Minibinder design against a Mycena ricin B lectin domain protein

The target is a ricin B lectin domain-containing protein from the fungus Mycena, and the sequence used may be just one domain of it.

Target sequence: MTAIPTDGTAYVMQDGRTTRCVTLGASPATNYAKIGMEVCVAGSTSQQWKAVSTNADGIHFAFASVAAPSTYLSYVSAEIPNSGGQASLYQQSMGHPEPLEFLLQPAPTANMSILYFSNGPGGVLTANTPDTAANPSQPSPLMMEIVTIDSFTFAYTEPSQFWGFTPVA

Starting binder, 84 residues: MEKEKTAEKDGYTIKISVYREDEDKVTFKVRSIDEEGNEYPFLVQAKKSPGFDLDKVLENMKQFLVLNSSLFEWVRRKAKERSR

Modelled complex:
Amino acid sequence: MTAIPTDGTAYVMQDGRTTRCVTLGASPATNYAKIGMEVCVAGSTSQQWKAVSTNADGIHFAFASVAAPSTYLSYVSAEIPNSGGQASLYQQSMGHPEPLEFLLQPAPTANMSILYFSNGPGGVLTANTPDTAANPSQPSPLMMEIVTIDSFTFAYTEPSQFWGFTPVA
Amino acid sequence: MEKEKTAEKDGYTIKISVYREDEDKVTFKVRSIDEEGNEYPFLVQAKKSPGFDLDKVLENMKQFLVLNSSLFEWVRRKAKERSR
Repeated sequence: MTAIPTDGTAYVMQDGRTTRCVTLGASPATNYAKIGMEVCVAGSTSQQWKAVSTNADGIHFAFASVAAPSTYLSYVSAEIPNSGGQASLYQQSMGHPEPLEFLLQPAPTANMSILYFSNGPGGVLTANTPDTAANPSQPSPLMMEIVTIDSFTFAYTEPSQFWGFTPVA
Repeated sequence: MEKEKTAEKDGYTIKISVYREDEDKVTFKVRSIDEEGNEYPFLVQAKKSPGFDLDKVLENMKQFLVLNSSLFEWVRRKAKERSR
């Protein structure tokens, strides 16, 4: 698991709780396919995301679906702020200009990052935390949410906003 | 709440105000304003801790802006590129 991916490499993406993987849902193969947090399945291409460097600084990336190449991890809501916009797949050819890029910032957890939507109003990739104790296999929403900090230290505090990248072997 | 704090950073004016206050957290609106008057809003949610003092947190937001200054500059740059 690494905090910063390498351009062109495919990864499994997991939040700071590490129980689930970013997953392209079984919706139609068109734009706006839903993306959520599901139980990790080894070898599942629906859980594999190719990092695409978008800036020479090495900390800006888009994430292309391995299962649906030419489409990218993004979100459907443009509303400011914390509308809880559902993460979804955007086809590049659909002309959606944004948000496809993330800026990666160090998380407090070693080998993890905060993923800011670089064109968004302060939103970060967030694994929503429904209570999974009643149904551990139930998918969890993947959202764009307002970044959360401690009011005293200004440190990032929410493991659901910390992301690690595990290379696909 | 109508309180607003203003700071200067790297040629930009930064205005910080309360967007929403809940029992356990406060959401701040940070507006970055360039020399042409264009605004680049950004929201941050802060968990309340023991000893939470809204006025003091507003005053100390400069530390947060320093820690995240590259993000604010990058967001402004991309917004300008889209509007050209």

The site combines strands and loops. The binder's fourth strand pairs with the target through backbone hydrogen bonds to target Val147, Ile149 and Ser151, while its helix reaches target Phe154, Ser118 and Glu101. All structures and binding effects here are computed rather than measured, and may be mistaken.

Each variant is built on the best design so far, called the parent sequence. Residues belong to the binder unless marked as the target's.

1. Methionine in place of both Phe52 and Val57, with glycine in place of Arg82, gives a variant predicted to bind far worse than the parent sequence. Loop residue Phe52 and helix residue Val57 originally rest against target Ser151, and Arg82 grazes target Asn119. The variant cannot be placed reliably on the target. Flexible methionines may support this region poorly, and glycine tends to loosen a helix.

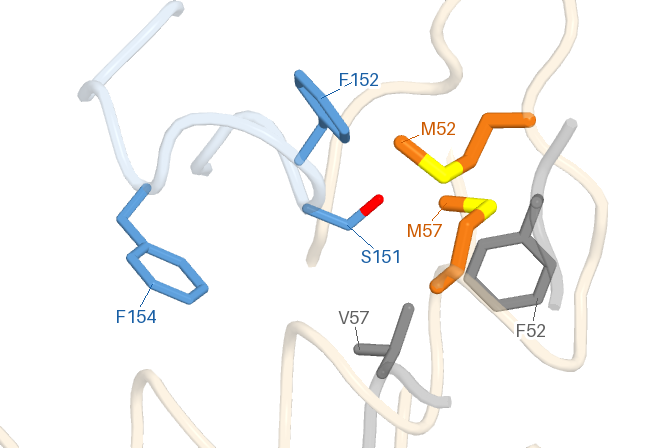
Methionine in place of Phe52 and Val57 near target Ser151, Phe152 and Phe154, with old side chains gray, new ones orange and target residues blue. Here and below, any dashes link polar atoms that lie close in one sampled model; the text counts only contacts that most of the models share.

2. With phenylalanine in place of Tyr40, methionine in place of Phe42 and phenylalanine in place of Leu43, the binder is expected to prove far superior. All three lie on the pairing strand. Phe42 only brushes target Pro121, whereas Met42 settles against target Tyr116, Pro121 and Gly122. Phe43 keeps leucine's contact with target Ile146, reaches target Pro81 and forms a backbone hydrogen bond with target Pro121. Position 40 makes no lasting contact either way, but Trp74 gains target Phe102 and Phe117. A closer fit to this largely nonpolar surface probably helps. All three substitutions are carried forward.

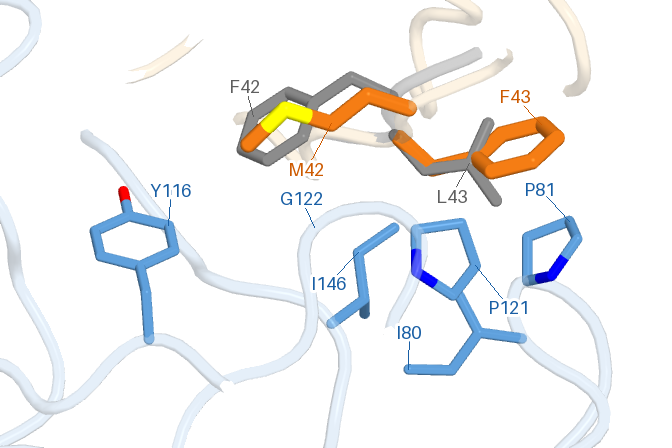
Phenylalanine in place of Leu43 and methionine in place of Phe42, with target Pro81, Tyr116, Pro121 and Ile146.

3. With asparagine in place of Ala46, glutamate in place of Ser49 and serine in place of Asn68, the binder is predicted to underperform the parent sequence badly. Ala46 sits against target Ser151, while Ser49 skims target Asp150 and Asn68 skims target Gln105. No dependable complex emerges. Glutamate could be repelled by the aspartate, and asparagine may be hard to bury at position 46.

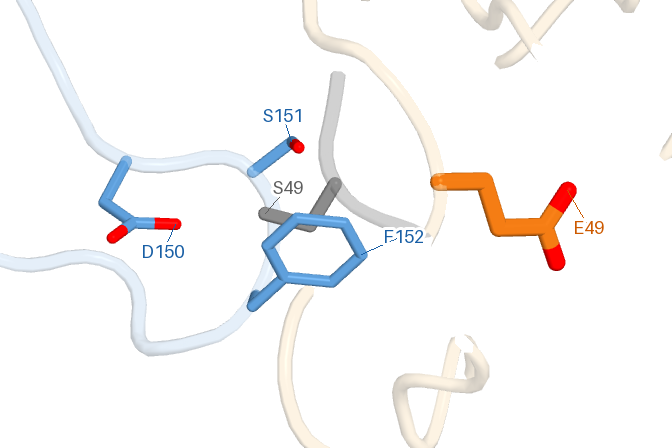
Glutamate in place of Ser49, near target Asp150, Ser151 and Phe152.

4. Given glutamine in place of Met42, glutamate in place of Gln45 and phenylalanine in place of Asn60, predicted affinity is far lower than the parent's. The substitutions make the contact with target Pro121 polar, charge the hydrogen-bond partner of target Thr148, and remove a polar group beside target Phe154. The binding mode becomes uncertain, so their separate effects cannot be traced.

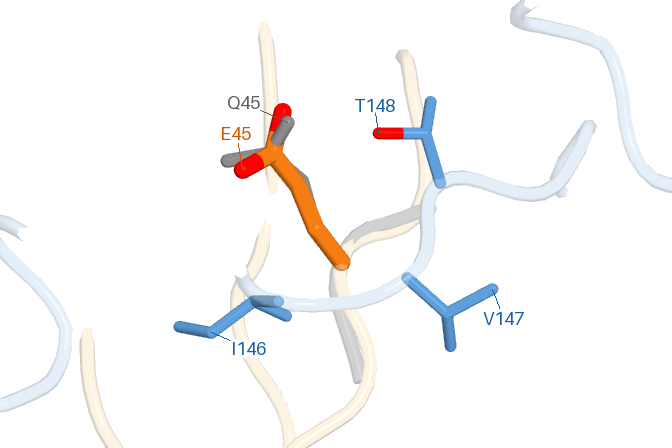
Glutamate in place of Gln45, beside target Ile146, Val147 and Thr148.

5. The variant with phenylalanine in place of Tyr19, glycine in place of Ala46 and glutamate in place of Asn60 is modelled as a much worse binder. Position 19 only shifts a glancing contact from target Asn82 to Ser83, and Glu60 still meets target Phe154. Gly46 loses alanine's firm contact with target Ser151, and Phe43 loses target Pro81. Glycine may leave a gap and slacken the strand, while glutamate adds negative charge to a region that includes target Asp150.

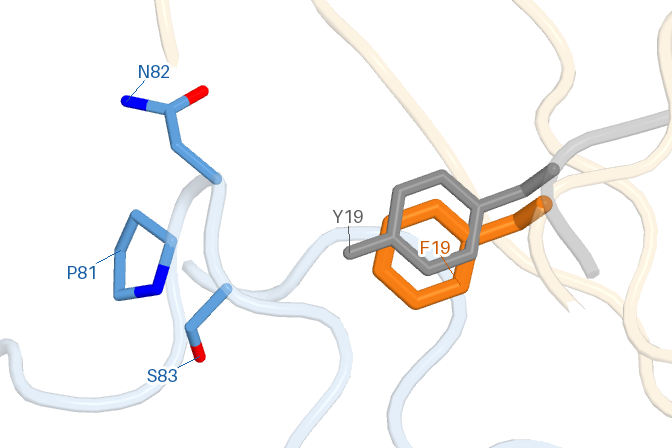
Phenylalanine in place of Tyr19, near target Pro81, Asn82 and Ser83.

6. With leucine in place of Lys47 and alanine in place of Val57, the binder is predicted to be far inferior. Lys47 lies along target Thr148, bonds through its backbone to target Ile149 and Ser151, and forms a salt bridge with target Glu158. Leucine cannot make that bridge, and alanine offers target Ser151 less surface than valine. Either loss could explain why the variant finds no convincing position.

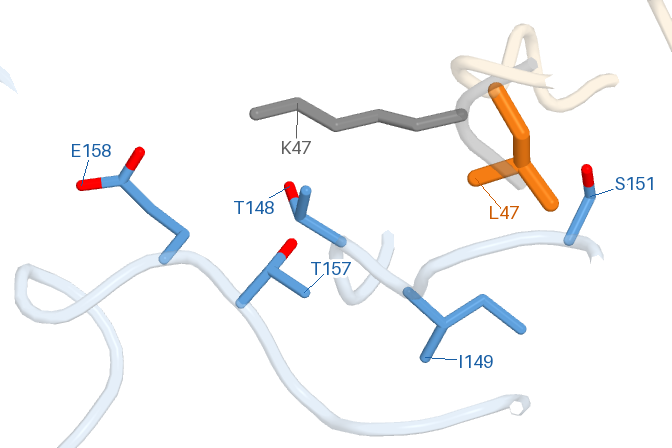
Leucine in place of Lys47, with target Thr148, Ile149, Ser151 and Glu158.

7. With asparagine in place of Phe43, isoleucine in place of Val44 and glutamate in place of Gln45, the binder is expected to underperform the parent sequence. Ile44 keeps valine's contacts with target Val147 and Ile149. Glu45 preserves the strand pairing and the bond to target Thr148 but leaves target Ile146. Asn43 still touches that isoleucine, yet loses target Pro81 and the backbone bond to target Pro121. More polar residues may suit this nonpolar patch poorly.

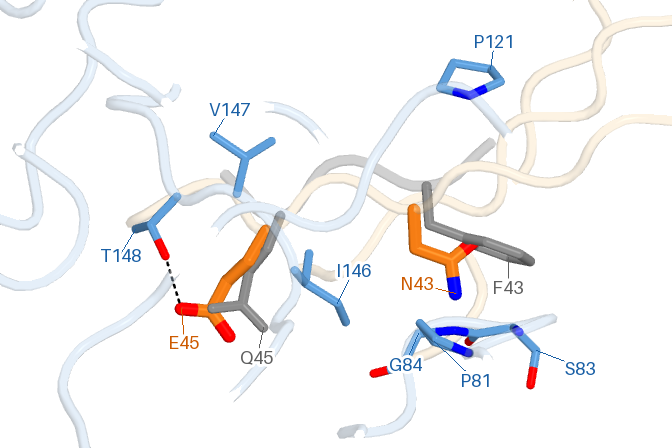
Asparagine in place of Phe43 and glutamate in place of Gln45, with target Pro81, Pro121, Ile146 and Thr148.

8. With leucine in place of Ile14, arginine in place of Asn60 and leucine in place of Val75, computed affinity is higher than the parent's. Arg60, on the helix, keeps asparagine's contact with target Phe154 and adds a hydrogen bond to the backbone of target Phe152. Its long side chain can lie against a ring while donating to a carbonyl, which plausibly helps. Leu75 newly reaches target Gly122, and position 14 stays off the interface. All three join the parent sequence.

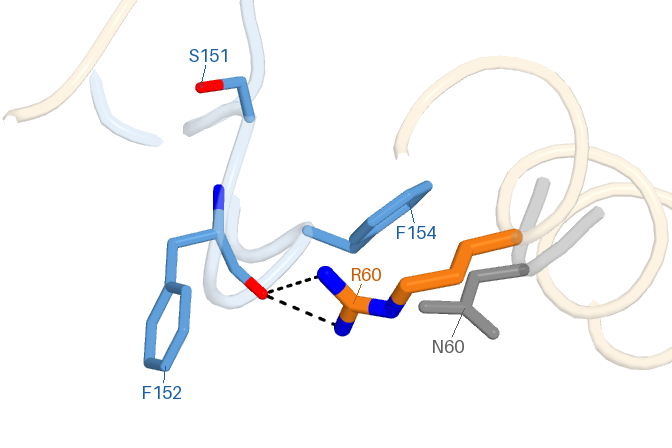
Arginine in place of Asn60, beside target Ser151, Phe152 and Phe154.

9. Phenylalanine in place of Ala46, with leucine in place of Met61, yields a far worse predicted binder. Leu61 meets target Phe154 as methionine does, and Phe46 extends beyond target Ser151 to Ile149 and Phe154. However, Phe43 loses its backbone bond to target Pro121, and Trp74 its hydrogen bond to target His60. The ring may wedge the binder out of position despite touching more of the target.

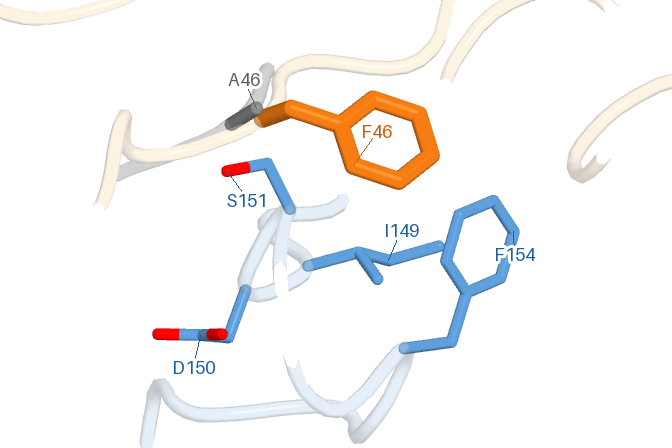
Phenylalanine in place of Ala46, among target Ile149, Ser151 and Phe154.

10. With leucine in place of Met42, arginine in place of Phe43 and methionine in place of Leu71, the binder is expected to prove far inferior. Leu42 trades target Pro121 for Gly122. Arg43 retains only target Ile146, giving up target Ser83, Gly84 and Pro121, including the backbone bond. Met71 adds target Leu103 and Gln105 to its contact with target Tyr116. That gain apparently cannot offset the loosened hold around the proline.

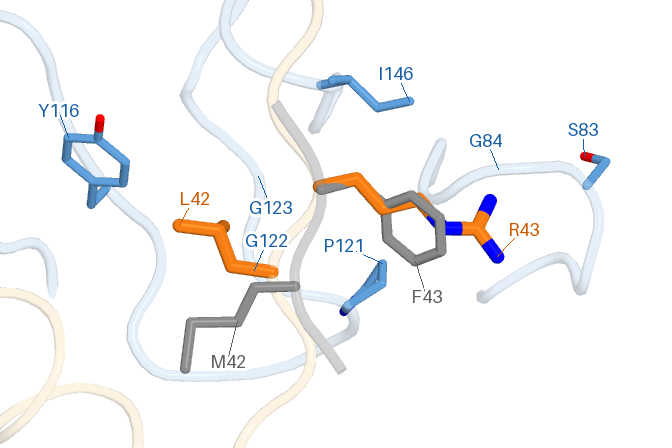
Arginine in place of Phe43 and leucine in place of Met42, with target Ser83, Pro121, Gly122 and Ile146.

11. With proline in place of Asp10 and phenylalanine in place of Asn38, the binder is predicted to outbind the parent sequence. Neither position holds a steady target contact before or after, so the effect is presumably indirect, perhaps a stiffer loop at 10 or a steadier strand at 38. Elsewhere, Tyr19 gains target Pro81, and Phe43 shifts from target Ser83 and Gly84 to Ile80 and Pro81. Both substitutions are kept.

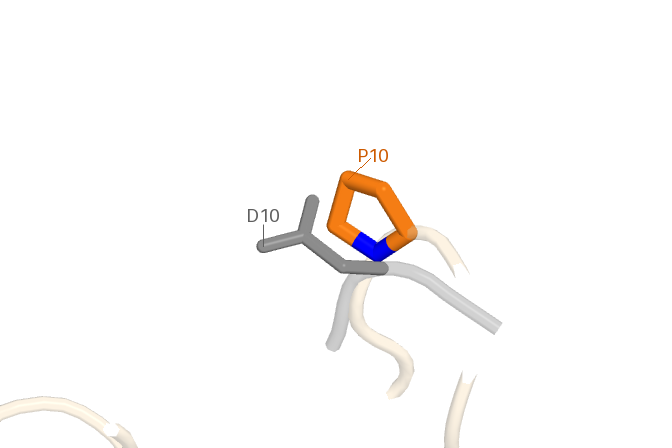
Proline in place of Asp10, with no target residue near enough to draw.

12. With phenylalanine in place of both Tyr19 and Leu71, modelled affinity is far lower than the parent's. Position 19 still touches target Pro81. Phe71 keeps leucine's contacts with target Leu103 and Tyr116 and adds target Gln105. Meanwhile, Met42 loses target Pro121, and Lys47 loses target Thr148 and its backbone bond to target Ile149. Extra bulk on the helix may disturb the strand pairing.

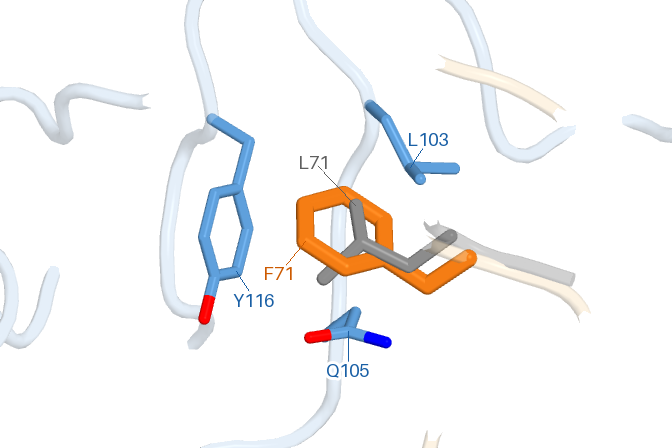
Phenylalanine in place of Leu71, beside target Leu103, Gln105 and Tyr116.

13. The variant with phenylalanine in place of Met61 and tyrosine in place of Phe64 is predicted to bind about as well as the parent sequence, which is retained. Both original helix residues cover target Ile149 and Phe154. Phe61 does the same, while Tyr64 keeps only the latter. This hydrophobic patch appears to accept some reshaping.

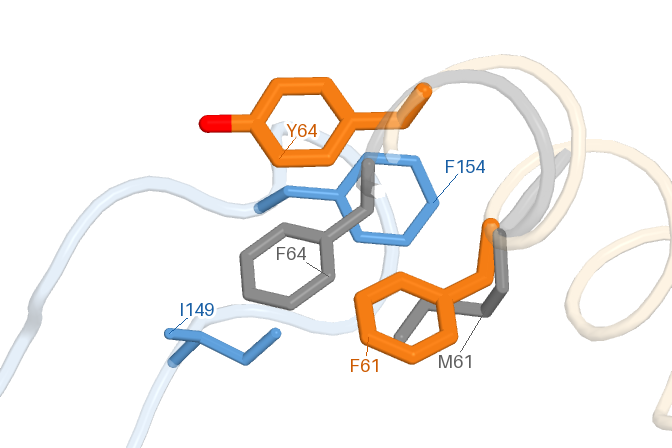
Phenylalanine in place of Met61 and tyrosine in place of Phe64, with target Ile149 and Phe154.

14. With valine in place of both Ile16 and Ala46, the binder is expected to be roughly equivalent, and the parent stands. Position 16 remains outside the interface. Val46 keeps target Ser151 and adds Ile149, although Lys47 loses target Thr148. Compact, nonpolar and well suited to strands, valine seems to fit where glycine, asparagine and phenylalanine may not.

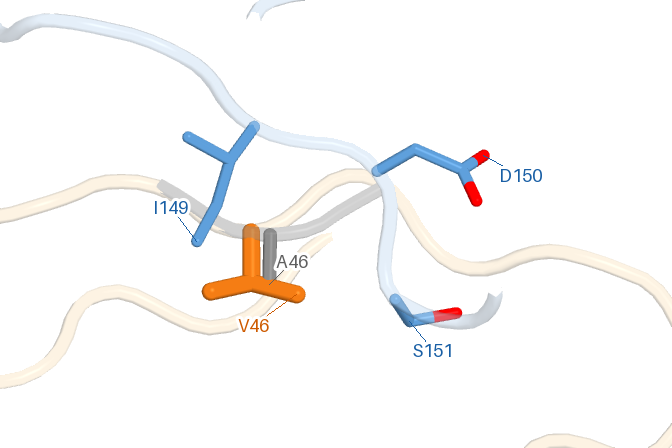
Valine in place of Ala46, near target Ile149, Asp150 and Ser151.

15. With phenylalanine in place of Tyr19, lysine in place of Pro41 and alanine in place of Phe43, the binder is predicted to track the parent sequence closely, so nothing is adopted. Phe19 leaves target Pro81, and position 41 still just brushes target Pro121. Ala43 gives up target Ile80 and Pro81 but keeps target Ile146 and the backbone bond to target Pro121. That bond, absent with asparagine or arginine here, may matter more than the ring. The result also suggests that Phe19 alone does not explain variants 5 and 12.

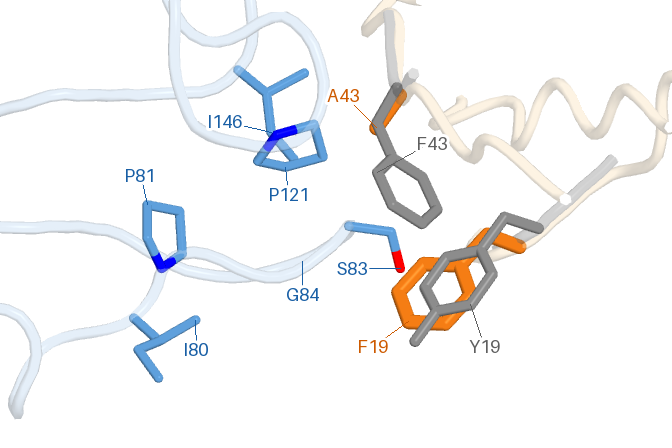
Alanine in place of Phe43 and phenylalanine in place of Tyr19, with target Ile80, Pro81, Pro121 and Ile146.

16. With methionine in place of Ser49 and tyrosine in place of Arg60, predicted affinity is lower than the parent's. Met49 turns serine's faint contacts into packing against target Asp150 and a backbone hydrogen bond with target Ser151. Tyr60 keeps target Phe154 but loses arginine's bonds to the backbone of target Ser151 and Phe152. Those bonds may be worth more than the new loop contacts.

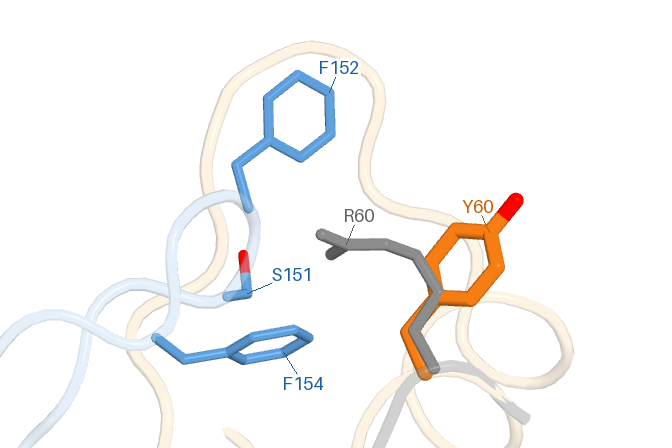
Tyrosine in place of Arg60, beside target Ser151, Phe152 and Phe154.

The best design is variant 11, which also carries the substitutions from variants 2 and 8. It is predicted to bind far better than the starting binder, with a confidently modelled interface.

Final sequence: MEKEKTAEKPGYTLKISVYREDEDKVTFKVRSIDEEGFEFPMFVQAKKSPGFDLDKVLERMKQFLVLNSSLFEWLRRKAKERSR

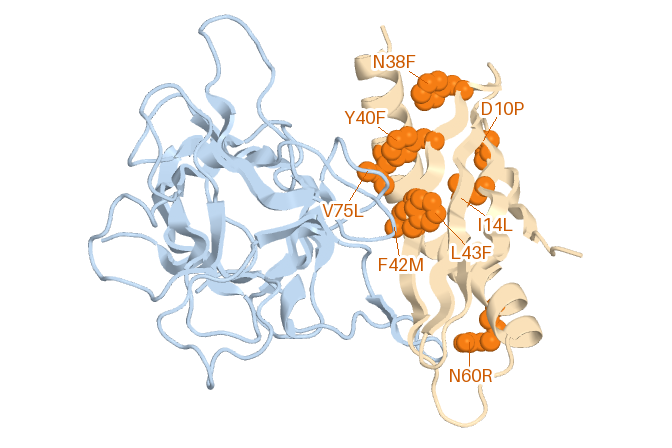
The final complex, with the target pale blue, the binder pale orange and side chains that differ from the start as orange spheres.

Because substitutions come in groups, preferences at single positions are inferences. The predictions favor an intact strand across positions 42 to 47, bonded through its backbone to target Pro121, Val147, Ile149 and Ser151. Along it, they favor methionine at 42, nonpolar phenylalanine or alanine at 43, valine at 44, glutamine at 45, alanine or valine at 46, and lysine at 47 to meet target Glu158.

On the helix, they favor arginine at 60 for the target backbone, hydrophobic or aromatic residues at 61 and 64 over target Phe154, and leucine at 71. Trp74 and Lys78, the partner of target Glu101, contribute contacts but are never varied. Phe52 and Val57 are safest left beside target Ser151, and Pro10 and Phe38 appear to help from outside the interface.

The predictions discourage polar residues at 42 and 43, glutamate at 45, 49 or 60, aromatics at 60, and glycine, asparagine or a large ring at 46. They also discourage added bulk that gains local contacts at the expense of the strand's backbone bonds.